# Designing a minibinder for a Nocardioides AraC-type regulator

The target is the HTH AraC-type ligand binding domain-containing transcription regulator from Nocardioides sp. S5, possibly just one domain of it.

Target sequence: MVARKMKQFVVDGADALEQACSESFVPLRVNAAATSLRGELLHAQITPGVGMARGTCGRSELVRTPRLVAEQPREDVLLSLFTHGRGEIRQSGRAAVLGSGAGALYDAARPYTLSFPGPMSQLVLQVPPQVAGPA

Starting binder: MNILKELIKEMAEIPDKSKDFEELVDEVSKKIKKIEKTKNKIVNFKKDYVVTGDTIEELVENIKKVLKK

Predicted structure:
């Protein structure tokens, strides 16, 4: 049996959520207008390359900036499935609003913005492309 | 075969996604191990756009359209 370590982050504040998200998925910035942003992040590394998380937080904006893409590049594909609340995803000049039961597939190799107008909960699967070795 | 499409389908089949995270992780892990045993590879996703769906079924259909050659 190979034990999977599950991590729980119960956070208060944008900086704490930013650190938790950046540690578990991809480096990103968290902006919130409220002085207190409550959230929870559960994370499990399923395989060396595949992670899974459940995230819950209040009104906020999560940004993978062009600087973060350049300085801390990732090739992961992210699959978000919303279980409660709503969100908006903006990437590459496109935008979509997602409600409970909806999902999105987007690219950590390019800048994006996730906007949550209120409390939400989602499942996120982090799936890196398999790099072909010398075959 | 596109392992990303298979993973999305497997996740869509989990009926209680919000209940017990540990159980959800175990179910997804079993499905990933099954997929890996078929020696399928994760396909690089190089398209320059977001794929979305208002339901899991719609999301899967839209992903299929993007990956169709």
């Amino acid at each position: 049996m190979v034990a999977r370590k599950m991590k729980q982050f119960v956070v208060d504040g944008a900086d704490a959520l930013e650190q938790a998200c950046s540690e578990s998925f991809v480096p990103l910035r968290v902006n919130a207008a409220a002085t207190s942003l409550r959230g929870e992040l559960l994370h499990a590394q399923i395989t060396p390359g595949v992670g899974m998380a459940r995230g819950t937080c209040g009104r906020s904006e999560l940004v993978r900036t062009p600087r973060l893409v350049a300085e801390q590049p990732r090739e992961d594909v992210l699959l978000s499935l919303f279980t409660h609340g709503r969100g908006e995803i903006r990437q590459s000049g496109r935008a979509a609003v997602l409600g409970s039961g909806a999902g999105a597939l987007y690219d950590a190799a390019r800048p994006y913005t996730l906007s949550f107008p209120g409390p939400m909960s989602q499942l996120v699967l982090q799936v890196p492309p398999q790099v072909a070795g010398p075959a | 075969m596109n392992i990303l499409k298979e993973l999305i389908k497997e996740m869509a089949e989990i009926p209680d996604k919000s209940k017990d995270f540990e159980e959800l992780v175990d179910e997804v892990s079993k499905k990933i191990k099954k997929i890996e045993k078929t020696k399928n590879k994760i396909v690089n996703f190089k398209k320059d756009y977001v794929v979305t769906g208002d339901t899991i079924e719609e999301l899967v259909e839209n992903i299929k359209k993007v990956l169709k050659k």

All structures and outcomes here are model predictions, so experiments might show different effects on binding.

## L4A and F21S

What happens when binder helices 1 and 2 each get a smaller side chain? Predicted affinity decreases, and the binder cannot be placed reliably. Leu4 originally rests against target Leu105, while Phe21 covers a patch including target Met6, Leu42 and Met52. Alanine and serine probably leave too much greasy surface uncovered.

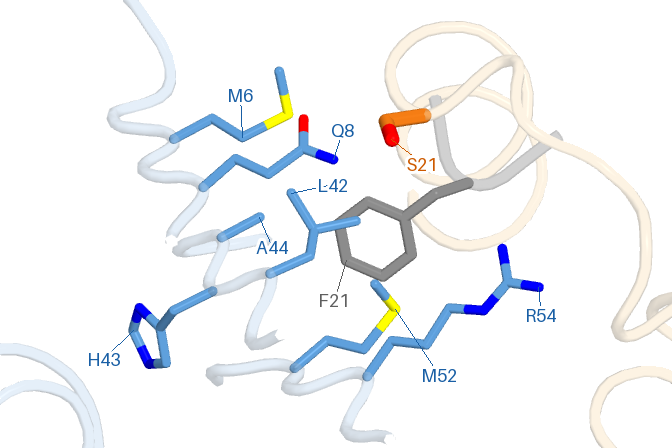
F21S near target Met6, Leu42 and Met52, with the old side chain gray, the new one orange and target residues blue. The close-ups each come from a single predicted structure, whose polar contacts are dashed; a bond that most other predictions lack is treated as absent in the text.

## E22T and L59N

How do threonine in helix 2 and asparagine in helix 3 fare? The modelled interface deteriorates, leaving the pose uncertain. Glu22 had touched target Met6, and Leu59 target Gly103 and Ala104. A polar amide may suit that small, nonpolar surface poorly, though either change could be responsible.

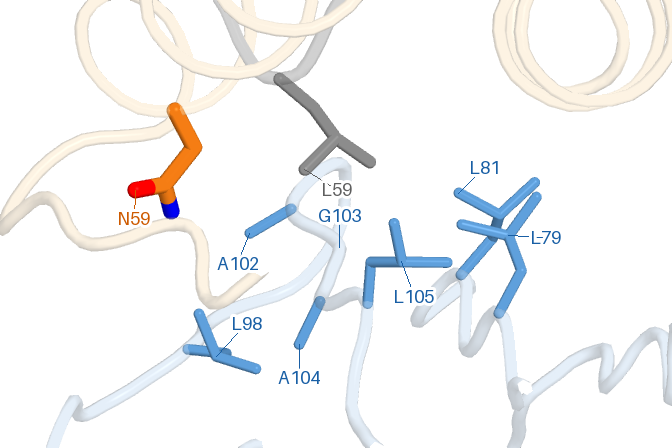
L59N, laid onto the earlier pose, near target Gly103, Ala104 and Leu105.

## V51T and T55S

What do changes in the binder's strand and the following loop do? Predicted affinity is essentially unchanged, and the starting binder remains the working design. Thr51 keeps valine's hydrogen bonding to target Leu105, which involves only backbone atoms. Ser55, like threonine, merely grazes target Gly101.

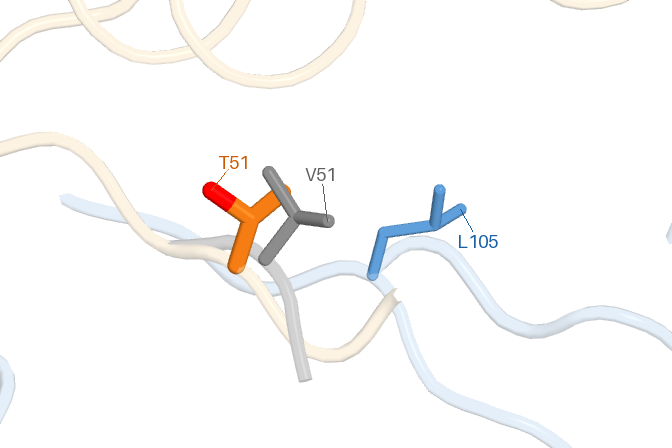
V51T beside target Leu105.

## K47E and G53Y

What follows from a charge reversal in the long loop and a ring on the strand? The variant is inferior by the score, with no dependable pose. Lys47 had only brushed target Arg110, but Gly53 paired its backbone with target Gly103. Such a close approach may leave no room for tyrosine.

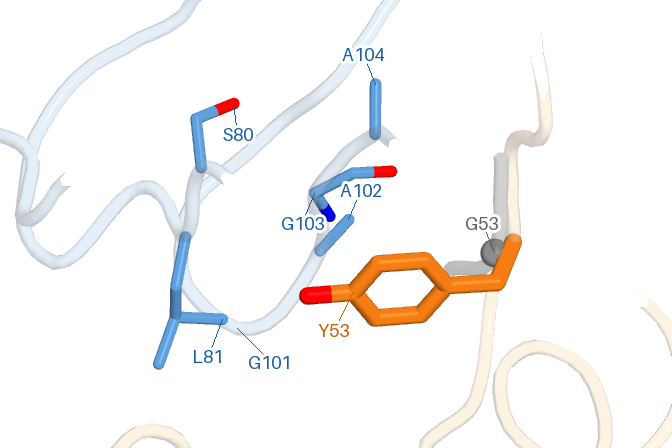
G53Y near target Leu81, Gly103 and Ala104.

## F21M, L24E and D48S

How does the binder respond to changes in helix 2 and the long loop? Predicted affinity falls, and its placement is doubtful. Phe21 and Leu24 both lay against target Met52, while Asp48 formed a salt bridge with target Arg110. Losing the ring, putting a charge on a hydrophobic patch or removing the bridge could each contribute.

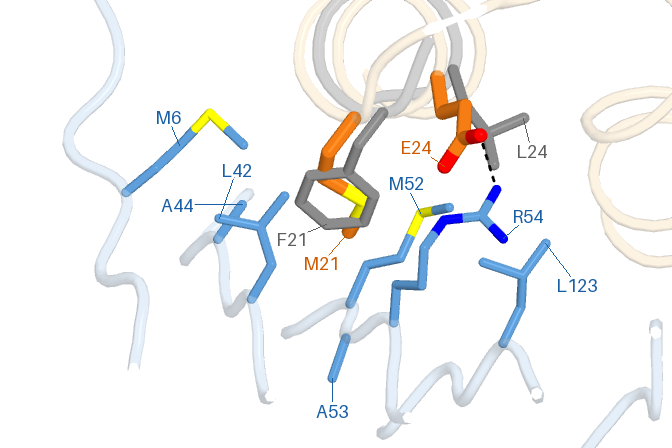
F21M and L24E near target Met6, Met52 and Leu123.

## N44K and G53N

What about lysine in the loop and asparagine on the strand? The modelled interface deteriorates, and no trustworthy pose emerges. Asn44 had leaned on target Pro129. Asparagine is smaller than tyrosine but may still crowd the pairing of binder position 53 with target Gly103.

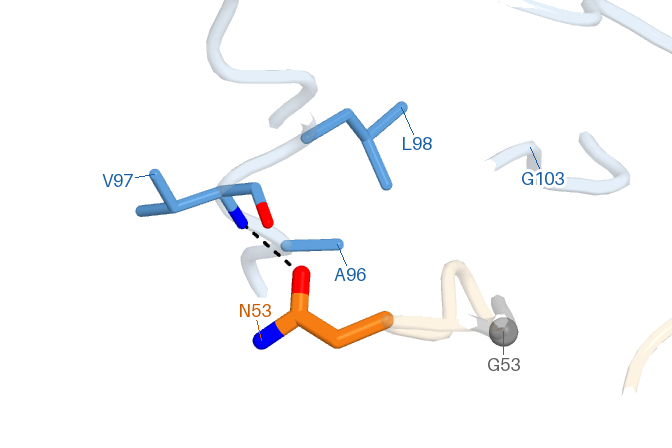
G53N near target Ala96, Leu98 and Gly103.

## I35A and T55N

What comes of alanine in helix 2 and asparagine after the strand? Predicted affinity increases, and this becomes the working design. Position 35 has no steady target contact either way, and Asn55 skims target Gly101 and Ala102 as threonine did. Elsewhere, binder Met11 gains target Met52 and Leu123, while some loop contacts disappear. The changed residues' own contacts do not explain the gain.

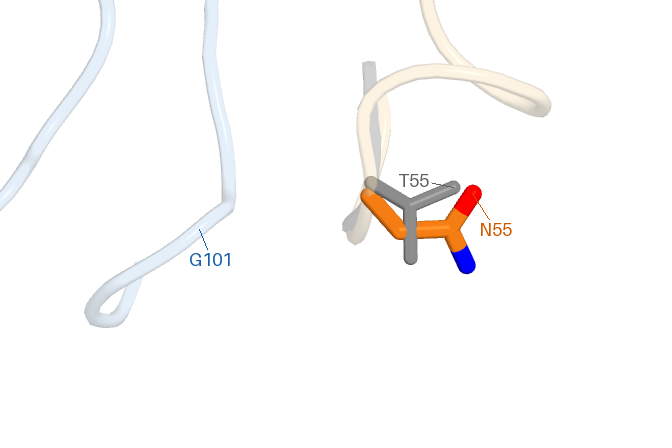
T55N beside target Gly101.

## V25L, F45I and G53I

Does it matter which hydrophobic residues occupy these helix, loop and strand positions? Predicted affinity decreases sharply, and the pose becomes unreliable. Val25 had met target Arg4 and Ala44, and Phe45 target Val77 and Leu105. Shape may matter at both sites. Replacing Gly53 again accompanies a loss, suggesting a tight space, although it is never changed alone.

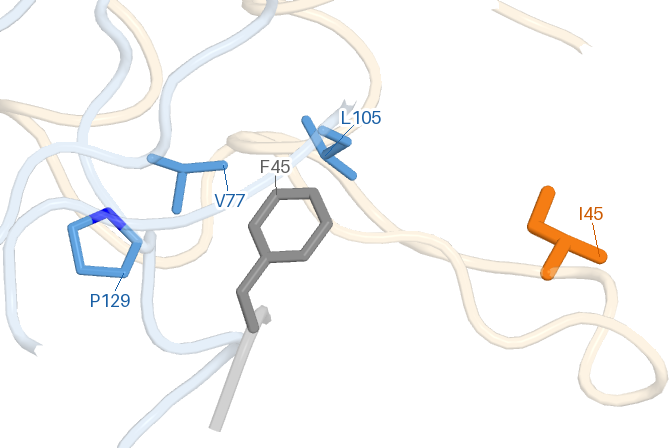
F45I, laid onto the earlier pose, near target Val77, Leu105 and Pro129.

## N2D, I42K and I56P

What is the effect of adding charges near the N-terminus and in the loop, with proline in helix 3? The modelled interface improves, and all three changes are carried forward. Ile42 only grazed the target, whereas Lys42 forms a salt bridge with target Glu75 and lies against Pro129. That charge pairing is a plausible contributor. Position 2 stays clear of the target, and Pro56 gives up isoleucine's contact with target Leu81, only brushing Gly101.

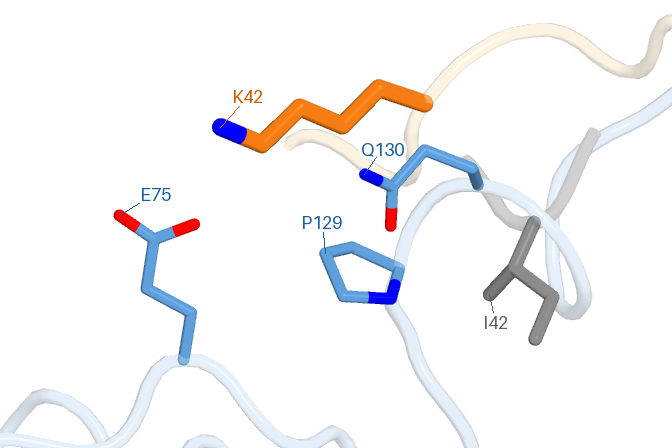
I42K near target Glu75, Pro129 and Gln130, with the old binder laid onto the new pose.

## I32F, D48Q and D54W

How does the working design take larger side chains in helix 2 and the loops? The result is far inferior by the score. Phe32 retains isoleucine's contacts with target Ile46 and Val50 and adds Val131, while Gln48 and Trp54 hardly engage the target. However, binder Glu36 loses its hydrogen bond to target Thr47, and binder Lys42 loses its salt bridge. Extra bulk may disturb the neighbouring fit.

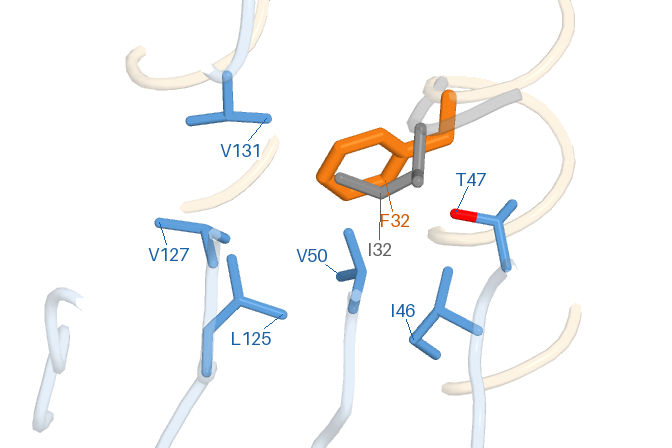
I32F near target Ile46, Thr47, Val50 and Val131.

## V43F and V50M

What happens when two valines in the long loop grow? Predicted affinity increases, and both changes join the working design. Phe43 keeps valine's backbone bonding to target Pro129 and extends to Val77, Leu105 and Gly133. Met50 retains target Ile89 and Tyr106 while reaching Arg94 and Ala95. Both appear to cover surface that valine could not reach, though their shares of the gain are unknown.

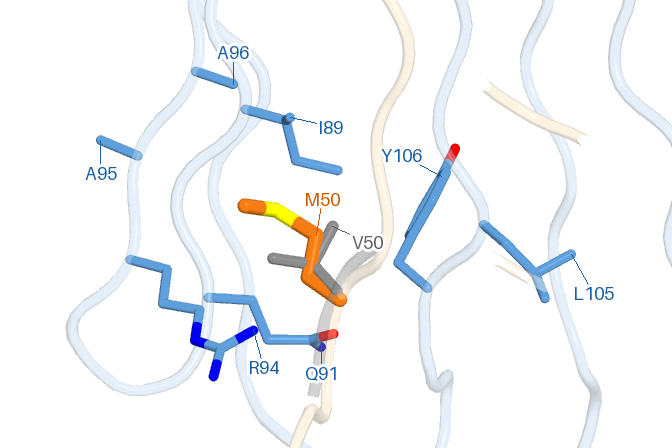
V50M near target Ile89, Arg94, Ala95 and Tyr106.

## L4D, V28I and N40D

What do aspartates in helix 1 and the loop, plus isoleucine in helix 2, bring? The modelled interface deteriorates markedly, and the binder shifts. Asp4 trades leucine's contacts with target Leu105 and Ala132 for backbone bonding to Ile46. Ile28 leaves the target Ile46 and Met52 patch that valine occupied. Asn40 had hydrogen-bonded to the backbone of target Val131 and Gly133, but Asp40 makes no steady contact, perhaps because its carboxylate cannot donate hydrogen bonds.

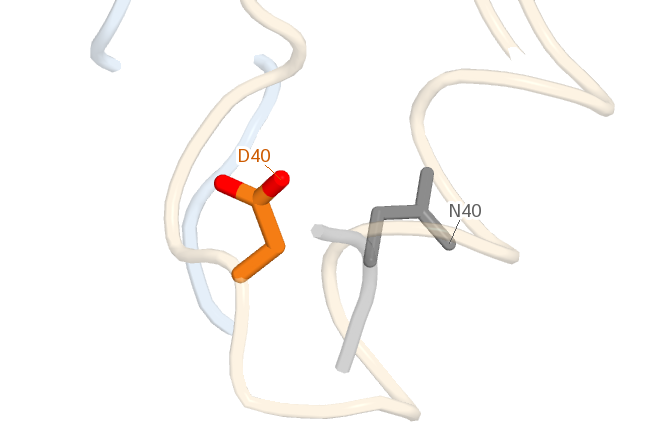
N40D, with the old binder laid onto the new pose and no target residue close enough to draw.

## L59E and I63F

How do a charge and a ring fare in helix 3? Predicted affinity drops steeply, and the model cannot settle on a pose. Leu59 had covered target Gly103 and Ala104, with Ile63 against target Leu105. Glutamate, like asparagine earlier, may be too polar for position 59, and phenylalanine may add crowding.

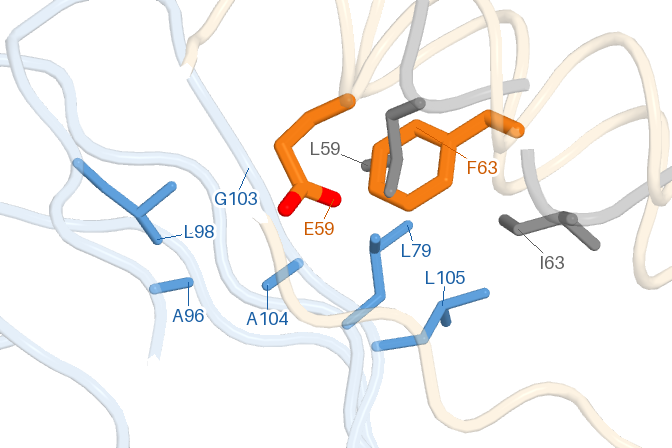
L59E and I63F near target Gly103, Ala104 and Leu105.

## D48G and D54K

What if the aspartates on either side of the strand are replaced? By the score, the variant is greatly inferior. Asp48, by now paired with target Arg94, gives way to a glycine whose backbone hydrogen-bonds to target Arg110. Lys54 remains peripheral, as aspartate was. The lost salt bridge may matter, but binder Ile3 and Leu4 also leave target Ala132.

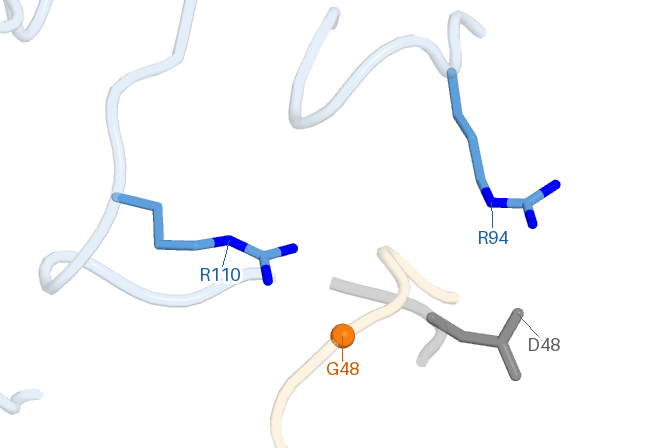
D48G near target Arg94 and Arg110.

## M50V and V51E

What results from restoring valine at position 50 and putting glutamate beside it? Predicted affinity decreases. Val50 keeps target Tyr106 and picks up Gln91, but loses methionine's contacts with Ile89, Arg94 and Ala95. Glu51 preserves the backbone bonding to target Leu105. The shorter reach at position 50 is a likely cause, though the new charge may contribute.

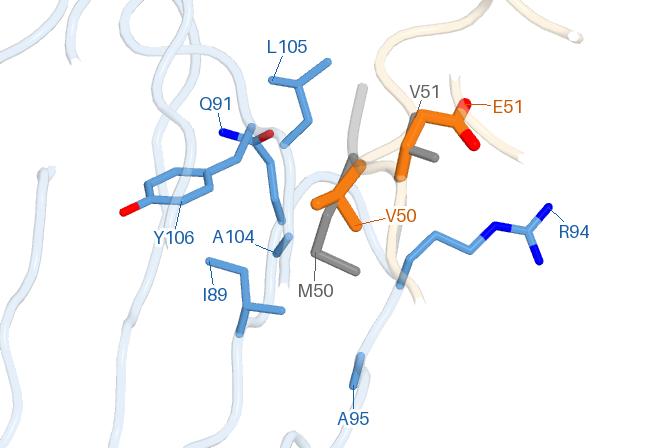
M50V and V51E near target Ile89, Gln91, Leu105 and Tyr106.

## N40D, Y49K and T52V

How do these changes along the loop and strand play out? The modelled interface deteriorates severely. Asp40 again loses asparagine's hydrogen bonds. Tyr49 had rested against target Gln91, Ser92 and Arg110, whereas Lys49 only brushes Leu105, possibly repelled by the arginine. Val52 keeps target Ala96 but loses threonine's contacts with Leu98 and Ala104.

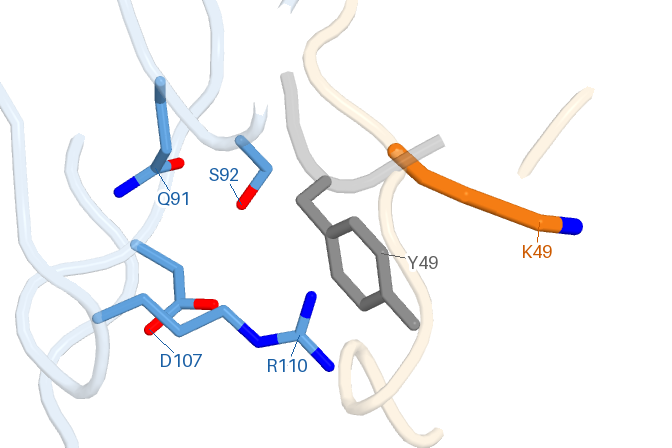
Y49K near target Gln91, Ser92 and Arg110.

## A35G and D48E

What do glycine in helix 2 and a longer acid in the loop do? Predicted affinity decreases greatly. Gly35 loses alanine's light touch on target Val131, and Glu48 only grazes target Arg94, without aspartate's salt bridge. Some helix 1 contacts vanish too. Acid length may matter, or glycine may loosen its helix.

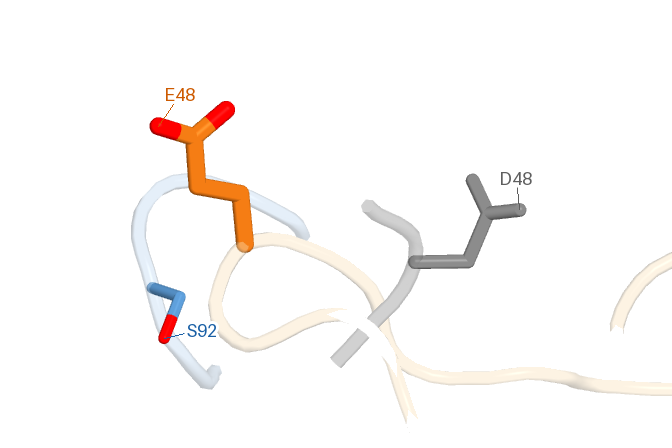
D48E near target Ser92, with the old binder laid onto the new pose.

## What this target wants from a binder

The best design carries N2D, I35A, I42K, V43F, V50M, T55N and I56P. It is far superior to the start by the score, and its interface is confidently predicted.

Final binder: MDILKELIKEMAEIPDKSKDFEELVDEVSKKIKKAEKTKNKKFNFKKDYMVTGDNPEELVENIKKVLKK

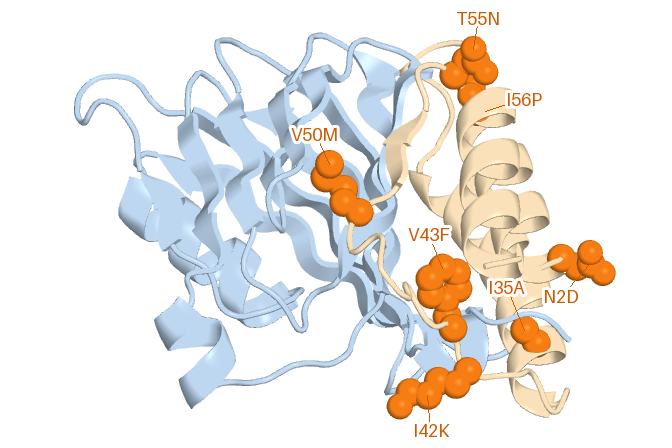
The final complex, with the target pale blue, the binder pale orange and side chains that differ from the start as orange spheres.

Because changes came in groups, these preferences are inferences. The predictions favor hydrophobic helix faces: binder Leu4 against target Leu105, Met11 against target Leu79 and Leu81, and Phe21, Leu24 and Val28 around target Met52. Binder Leu59 and Ile63 provide aliphatic cover for target Gly103 to Leu105.

In the long loop, they favor large side chains: binder Phe43 and Phe45 at target Val77 and Leu105, Tyr49 beside target Arg110, and Met50 reaching target Ile89 and Tyr106. Polar partners complete the fit, with binder Asn40 bonding to the target backbone, Lys42 facing target Glu75 and Asp48 facing target Arg94. The strand pairs through its backbone, tolerating threonine at position 51 and apparently needing glycine at 53.

The predictions argue against polar or charged residues on the hydrophobic faces, extra bulk at binder positions 32, 53 and 63, aspartate at 40, and replacing Asp48, even with glutamate.